# A nanobody against an eL8/eL30/eS12/Gadd45 domain protein

A proline, its side chain closed into a nonpolar ring, sits in a loop of our target, a ribosomal protein eL8/eL30/eS12/Gadd45 domain-containing protein from a Gemmatimonadota bacterium. The binder is a nanobody with three variable loops, CDR1 to CDR3. All structures and outcomes here are computed from models of the two proteins together, not measured.

Target sequence: MSPRNRRADALRILGLARRAGALLLGTGAVRTGLRDGKVELVLLAEDAAPAQADKIERLLRHGEVPVRHFGRRAELGAAVGGPPYTAVGVTQDGFAVRLLRELDESAGPHAGEPRALEDDQTYAG

Starting nanobody: QVQLVESGGGLVQAEGSLRLSCLVSGDVSGIVFMGWYRQAPGKQREFVARIDSSGSTAYADSVRGRFTISKDNSKKTLYLQMGSLQPEDTAVYYCRLMYDGAYWGQGTQVTVSS

Backbone model:
Amino acid sequence: MSPRNRRADALRILGLARRAGALLLGTGAVRTGLRDGKVELVLLAEDAAPAQADKIERLLRHGEVPVRHFGRRAELGAAVGGPPYTAVGVTQDGFAVRLLRELDESAGPHAGEPRALEDDQTYAG
Amino acid sequence: QVQLVESGGGLVQAEGSLRLSCLVSGDVSGIVFMGWYRQAPGKQREFVARIDSSGSTAYADSVRGRFTISKDNSKKTLYLQMGSLQPEDTAVYYCRLMYDGAYWGQGTQVTVSS
């Protein structure tokens, strides 16, 4: 059984999504994609400057597109083979689902959520 | 096979109410999102409401305060309670499920007469 490092697994899925052409990288591309309705999930870096995060979050106030705070800018950059990114947009539903499951199930200190009861609340039946 | 069965659409007078239902059939565990979208004639499909696995909800500004999304996990059913309906709410309403990808219902017509 593979080690359960969901942070590393999420970063690996992000790399796969990059190679599949399923990402918008950086605040500008993500904002454009949100306005065009192309984004299924936004990842905001945990160390994003508040002003940059606010620009994305204002477009997300409708709640149409889920957002998760995940990864330092350097980690997001390394996962996709690029510079540090404040924001990454996921444009394909399959990758968005996989990432959300990793991020929501990990419940670790870096995921920011208390654990466990989400699995009982997921539409498991 | 995952299937979405919508019901509850129909004709209603302005200021009236309707409740849409979406029954999820098939073996689904770990649904990520469920939501409602709508498409008016000549327009693109637009977001209406979403509920995620934590129970957090989101609404389009045009329906906030008038529509309520909810779910009943034991019945595998998603609901949209629509109140204070206006002619602008006339559309085909689609249930959407995010599970191992996106699934869509066939839609149910809601018509609001003035």
């Amino acid at each position: 059984m593979s080690p359960r490092n969901r942070r590393a697994d999420a970063l690996r899925i992000l790399g796969l999504a990059r190679r599949a052409g399923a990402l918008l990288l950086g605040t500008g591309a993500v904002r454009t994609g949100l306005r065009d309705g192309k984004v299924e999930l936004v990842l905001l870096a945990e160390d994003a400057a508040p002003a940059q995060a606010d620009k994305i979050e204002r477009l997300l106030r409708h709640g149409e597109v889920p957002v998760r705070h995940f990864g330092r800018r350097a980690e997001l950059g390394a996962a996709v083979g690029g510079p540090p990114y404040t924001a990454v947009g996921v444009t394909q539903d399959g990758f968005a689902v996989r990432l959300l499951r990793e991020l929501d199930e990990s419940a670790g200190p870096h995921a920011g959520e208390p654990r466990a009861l989400e699995d009982d609340q997921t539409y498991a039946g | 096979q995952v299937q979405l069965v919508e019901s509850g659409g129909g004709l209603v007078q302005a200021e009236g109410s309707l409740r849409l239902s979406c029954l999820v059939s098939g073996d689904v565990s770990g649904i990520v999102f469920m939501g409602w979208y709508r498409q008016a004639p000549g327009k693109q499909r637009e977001f209406v409401a979403r509920i995620d696995s934590s129970g957090s909800t989101a609404y389009a500004d045009s329906v906030r305060g008038r529509f309520t999304i909810s779910k009943d996990n034991s019945k595998k059913t998603l609901y949209l309670q629509m109140g204070s309906l206006q002619p602008e709410d006339t559309a085909v309403y689609y249930c959407r499920l995010m599970y191992d990808g996106a699934y869509w219902g066939q839609g149910t017509q809601v018509t609001v007469s003035s």

Numbering runs sequentially along each chain rather than by an antibody scheme. Each round alters the best design so far, initially a nanobody that the model cannot place reliably on the target.

## The three variable loops

Round 1 changes glycine 101 to lysine and alanine 102 to tyrosine in CDR3, and the predicted effect is negative. Two small residues gain bulk, and one gains a charge, but neither design docks convincingly enough for contacts to explain the loss.

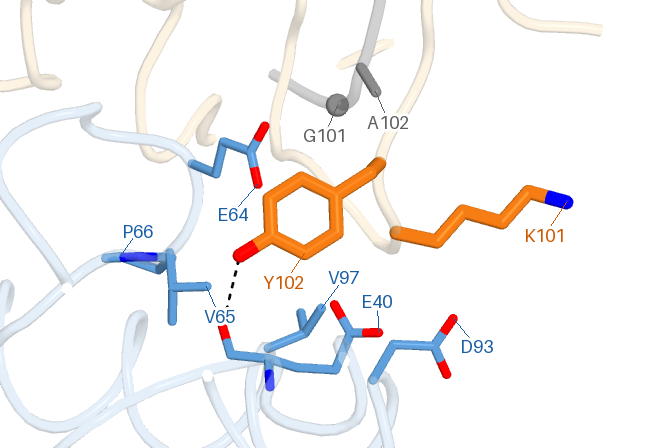
Glycine 101 to lysine and alanine 102 to tyrosine near target Glu40, Pro66, Asp93 and Val97, with old side chains gray, new ones orange and target residues blue. In every panel, a dashed line is a polar contact in that particular model; some don't hold up in repeat predictions, and the text doesn't count them.

Round 2 changes aspartate 100 to asparagine in CDR3 and scores about level with the start. Removing the charge while keeping the shape leaves the placement uncertain.

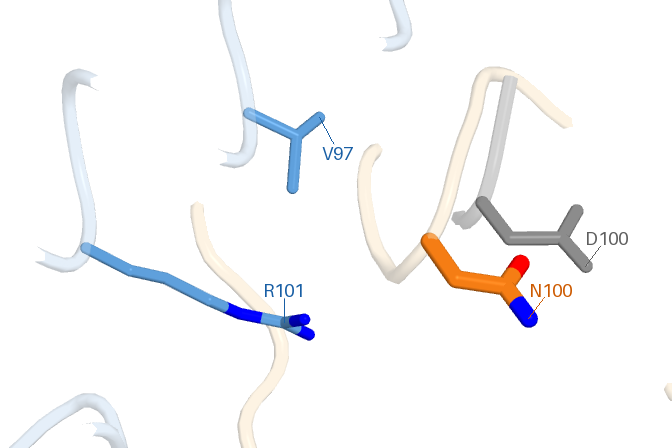
Aspartate 100 to asparagine, with target Val97 and Arg101.

In round 3, serine 54 to threonine in CDR2 makes little predicted difference. Threonine keeps the hydroxyl and adds a methyl group, but finds no lasting partner on the target.

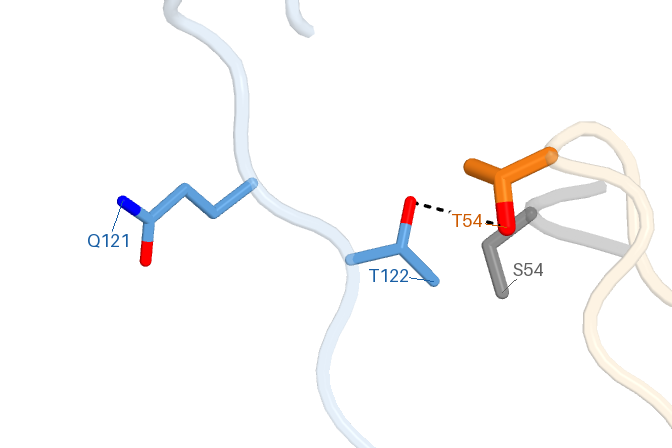
Serine 54 to threonine, with target Gln121 and Thr122.

Round 4, arginine 96 to asparagine in CDR3, gives a poorer predicted binder. A long, positive side chain becomes short and neutral, though no reliable model shows what is lost.

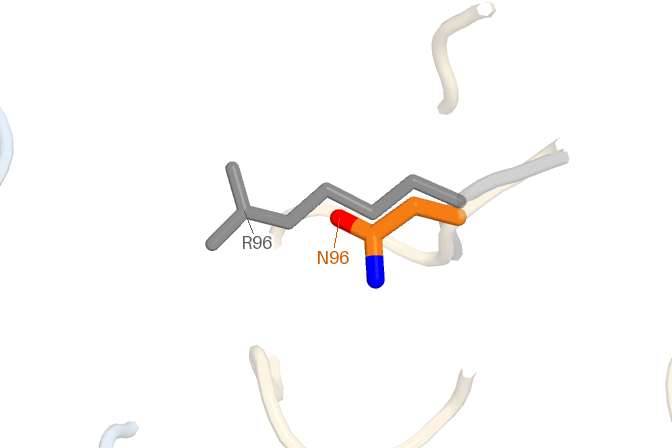
Arginine 96 to asparagine, with the old binder overlaid on the new pose and no target residue close enough to draw.

Round 5 pairs serine 29 to tyrosine with valine 32 to glycine in CDR1, and scores below the start. The loop gains a ring and loses a nonpolar branch. With docking still unresolved, the cause is unclear.

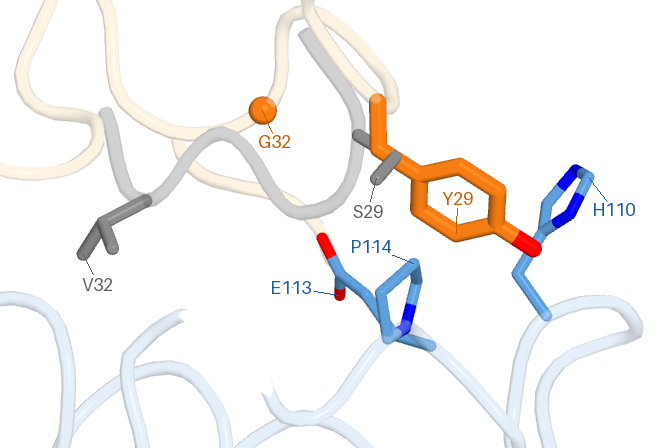
Serine 29 to tyrosine and valine 32 to glycine, with the old binder overlaid on the new pose near target His110, Glu113 and Pro114.

For round 6, isoleucine 31 to arginine in CDR1, the predicted effect is negative. A charge replaces a hydrophobic side chain, again without trustworthy contacts to interpret. The starting sequence remains the best design so far.

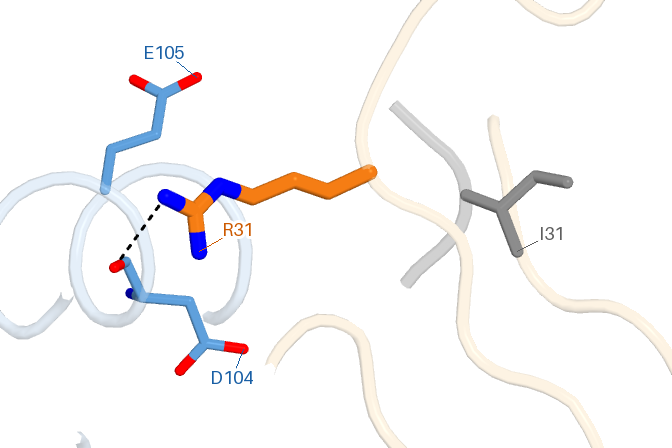
Isoleucine 31 to arginine, with the old binder overlaid on the new pose near target Asp104 and Glu105.

## CDR2 and CDR3 at the target surface

Round 7 changes serine 53 to alanine and alanine 58 to tyrosine in CDR2, and the modelled interface improves greatly. The nanobody now has a defined position, with its Tyr58 lying against target Gly63, while its Ala53 makes no consistent contact. Glycine leaves the backbone exposed, which plausibly suits a flat ring, although this round cannot separate the substitutions. Both are carried forward.

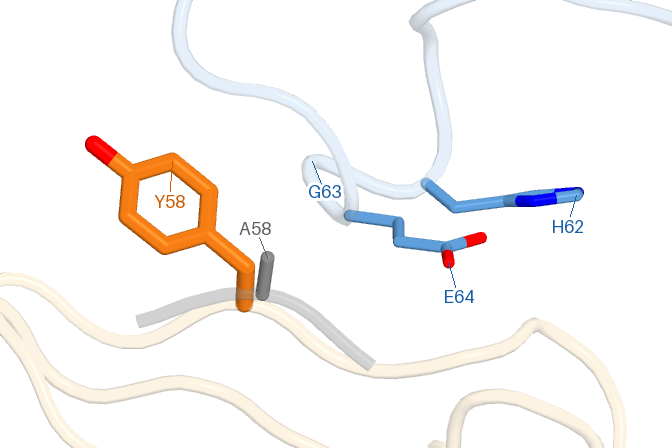
Alanine 58 to tyrosine, with target His62, Gly63 and Glu64.

Round 8 combines arginine 50 to lysine in CDR2 with aspartate 100 to glutamine in CDR3, and is predicted to destabilize the complex severely. Binder Arg50 had hydrogen-bonded to the backbone of target Gly63 and rested against Pro66, whereas binder Asp100 only grazed target Gly94, Val97 and Arg101. The variant loses its defined position. Lysine keeps the charge but lacks arginine's flat array of hydrogen-bond donors, a possible cause, though the glutamine may contribute.

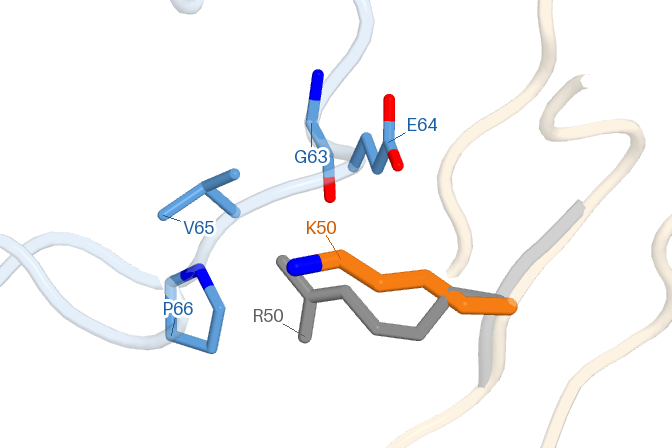
Arginine 50 to lysine, with the variant overlaid on the earlier pose beside target Gly63 to Pro66.

Round 9 changes aspartate 52 to glutamate in CDR2 and glycine 101 to arginine in CDR3, giving a better predicted binder. The aspartate had no stable partner, but in a shifted pose the glutamate forms a salt bridge with target Arg68. Its extra methylene probably supplies the reach. Binder Arg101, like the glycine before it, only brushes target Asp93 and Val97. The pair joins the best design so far.

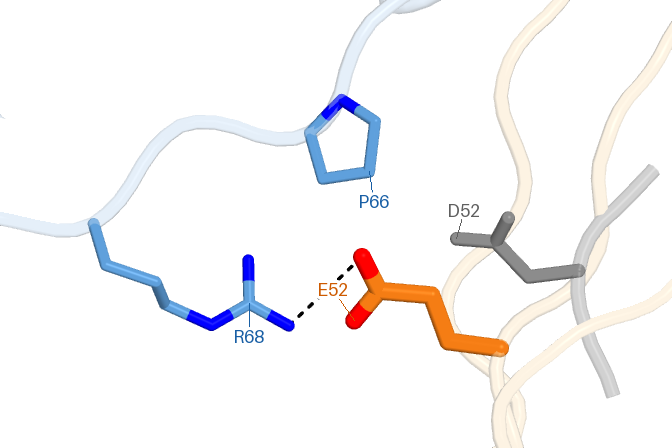
Aspartate 52 to glutamate, with target Pro66 and Arg68.

In round 10, glutamate 52 to aspartate accompanies alanine 102 to serine, and the modelled interface deteriorates. Binder Ser102 keeps alanine's backbone hydrogen bond and packing with target Asp93. The bridge to target Arg68 disappears, however, and the pose shifts, parting binder Phe33 from target Leu100. This supports the argument from reach without isolating it.

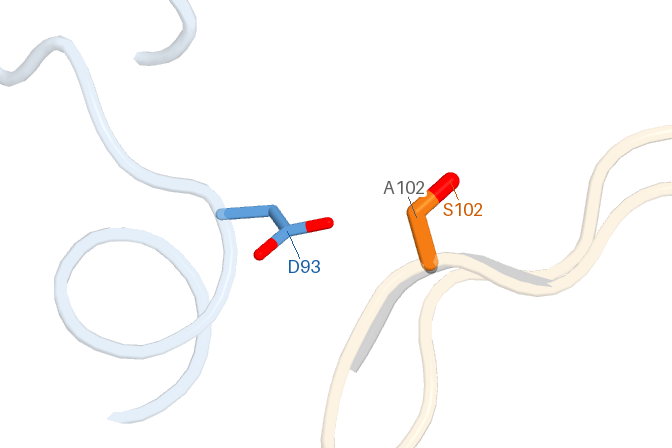
Alanine 102 to serine, with the old binder overlaid on the new pose beside target Asp93.

## Across the binding face

Round 11, valine 32 to leucine in CDR1 with tyrosine 58 to alanine in CDR2, scores far below the best design so far. Leucine adds target Val97 to valine's contacts with the helix residues Leu100 and Arg101, and alanine still meets target Gly63. But the nanobody moves: its Phe33 leaves target Leu100, and its framework Asp61 loses a hydrogen bond and packing with target His62, which binder Phe47 now touches. The new contacts apparently fail to compensate.

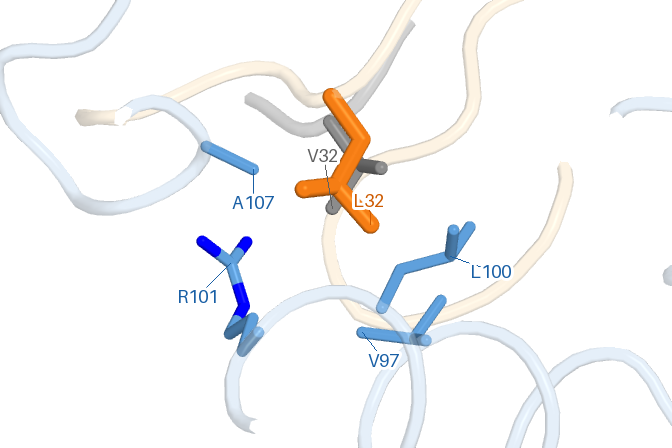
Valine 32 to leucine, with target Val97, Leu100, Arg101 and Ala107.

Round 12 changes serine 29 to phenylalanine and phenylalanine 33 to tyrosine in CDR1, with an essentially neutral predicted effect. Binder position 29 trades a glancing contact with target Arg101 for packing against Pro109, and Tyr33 keeps the old ring's contacts with target Pro66 and Leu100. A shift also brings binder Tyr58 against target Asp120. The added contacts yield no clear gain, and neither substitution is kept.

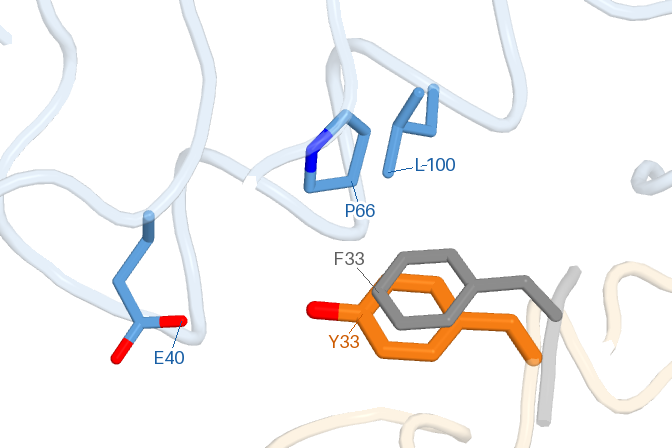
Phenylalanine 33 to tyrosine, with target Glu40, Pro66 and Leu100.

Round 13, glycine 55 to aspartate in CDR2, scores about the same as the best design so far. The pose shifts, but neither residue engages the target consistently, which may explain why the charge is tolerated.

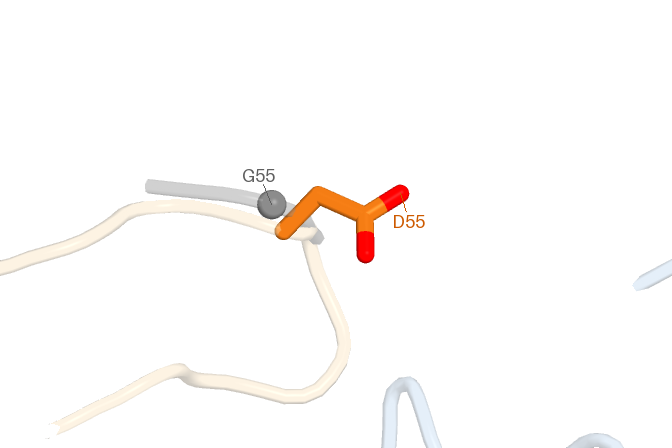
Glycine 55 to aspartate, with no target residue close enough to draw.

Round 14 combines serine 29 to leucine with alanine 102 to glutamate, and the predicted effect is strongly negative. Reliable docking is lost. Binder Ser29 had only skimmed target Arg101, but Ala102 lay against target Asp93 and bonded to it through the backbone. A glutamate there could be repelled by Asp93, though the leucine's share is unknown.

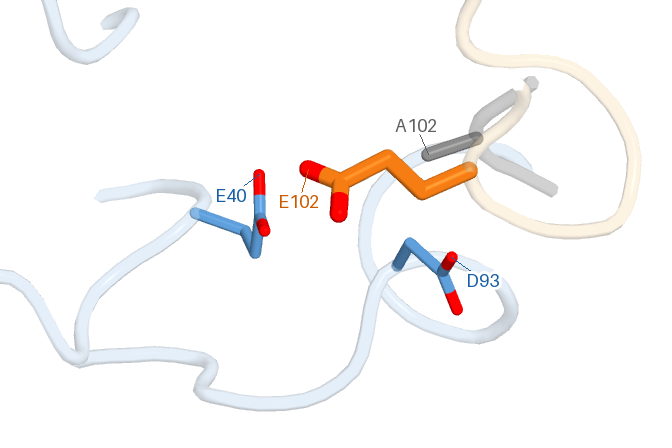
Alanine 102 to glutamate, with the variant overlaid on the earlier pose beside target Glu40 and Asp93.

With serine 29 to glutamine and glutamate 52 to phenylalanine, round 15 produces a much poorer predicted binder. The glutamine keeps serine's faint contact with target Arg101. In a shifted pose, the phenylalanine lies against target Pro66 and Arg68 but cannot form the salt bridge. Nonpolar packing seems an inadequate replacement for that charge pair.

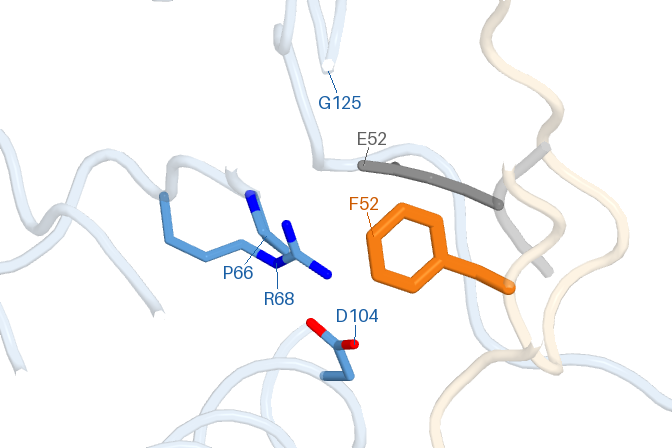
Glutamate 52 to phenylalanine, with target Pro66, Arg68, Asp104 and Gly125.

Round 16 makes tyrosine 58 to alanine alone, and is predicted to destabilize the complex. Alanine still touches target Gly63, but the pose shifts and binder Phe33 loses target Pro66. The tyrosine therefore contributes, perhaps by steadying the nanobody's orientation. The larger loss in round 11 suggests that binder Leu32 added a cost of its own.

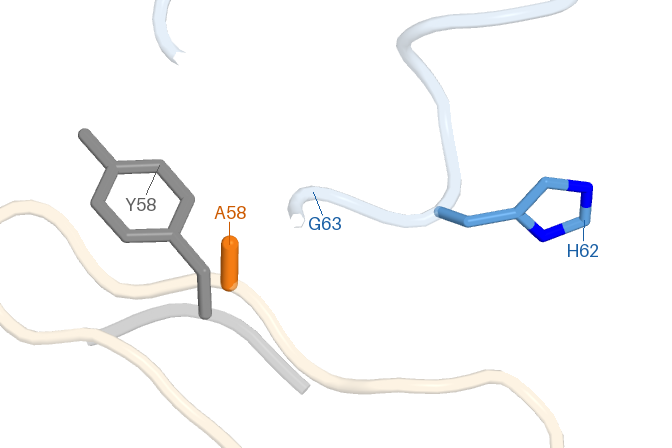
Tyrosine 58 to alanine, with target His62 and Gly63.

## Binder position 33 and its surroundings

Round 17 changes phenylalanine 33 to tryptophan in CDR1 and tyrosine 59 to leucine in CDR2, leaving the prediction about unchanged. The larger ring keeps target Pro66 but loses Leu100, and either residue at 59 makes only marginal contact with target His62. Neither substitution is retained.

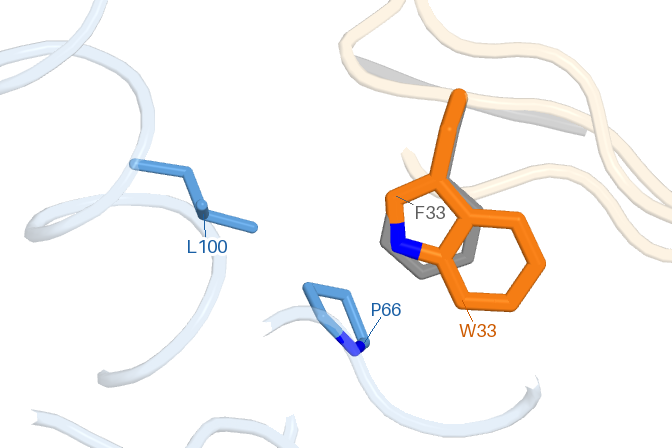
Phenylalanine 33 to tryptophan, with target Pro66 and Leu100.

Round 18, phenylalanine 33 to methionine, scores above the best design so far and is carried forward. Methionine retains target Pro66 and gives up Leu100, as tryptophan did, so the contacts alone do not explain the gain. Its flexible, unbranched chain may fit the proline ring more comfortably than a rigid aromatic does.

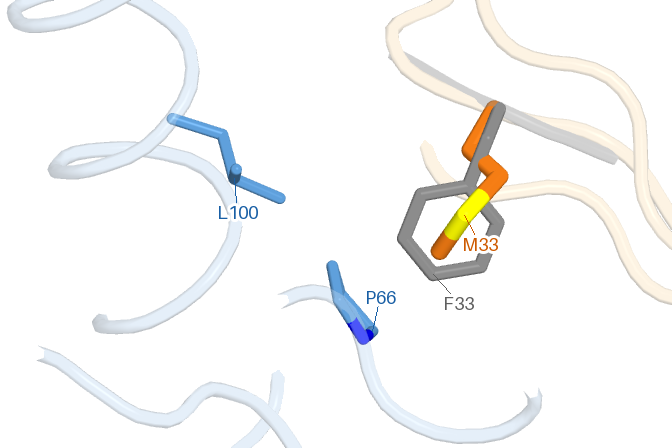
Phenylalanine 33 to methionine, with target Pro66 and Leu100.

In round 19, methionine 33 to leucine comes with arginine 96 to tyrosine in CDR3, and the modelled interface deteriorates sharply. The nanobody adopts a different pose, losing both the methionine's contact with target Pro66 and the arginine's salt bridge with target Glu40. Instead, the tyrosine lies against target Glu57, which the leucine only brushes. The lost charge is a plausible cause, consistent with round 4, but leucine's branching may also matter.

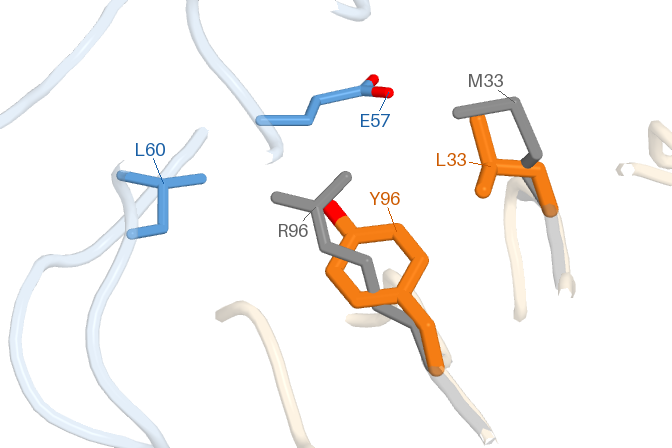
Methionine 33 to leucine and arginine 96 to tyrosine, with the old binder overlaid on the new pose near target Glu57 and Leu60.

## What the target wants from a binder

The best design overall comes from round 18. It carries Met33, Glu52, Ala53, Tyr58 and Arg101, has a confidently modelled interface, and is a far better predicted binder than the start.

Final nanobody: QVQLVESGGGLVQAEGSLRLSCLVSGDVSGIVMMGWYRQAPGKQREFVARIEASGSTYYADSVRGRFTISKDNSKKTLYLQMGSLQPEDTAVYYCRLMYDRAYWGQGTQVTVSS

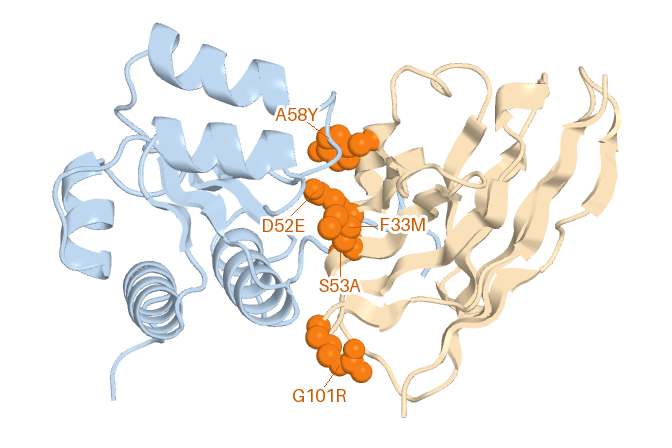
The whole final complex, with the target pale blue, the binder pale orange and side chains that differ from the start as orange spheres.

The predictions favor a binder that covers the target loop from His62 to Pro66. Binder Tyr58 provides a broad ring against Gly63, and Met33 a flexible nonpolar chain against Pro66. Binder Arg50 hydrogen-bonds to the backbone of Gly63 and Glu64, while framework Phe47 rests on those residues and framework Asp61 bonds to His62.

On the target's strands, the models favor long side chains of opposite charge: binder Arg96 for Glu40, and binder Glu52 for Arg68, despite the like charge of target Asp104 nearby.

Along the target's helix, binder Val32 lies against Leu100 and Arg101, and Met98 against Asp93 and Val97. Binder Gly30 and Tyr99 make backbone hydrogen bonds to target Arg101, and the small Ala102 makes one to Asp93. Another links binder Ser54 to target Tyr123, outside the helix.

The predictions argue against alanine at binder position 58 and against removing the charge at 96. Less certainly, because these substitutions came in pairs, they disfavor lysine at 50, a shorter or uncharged residue at 52, leucine at 32 and an acid at 102 facing target Asp93.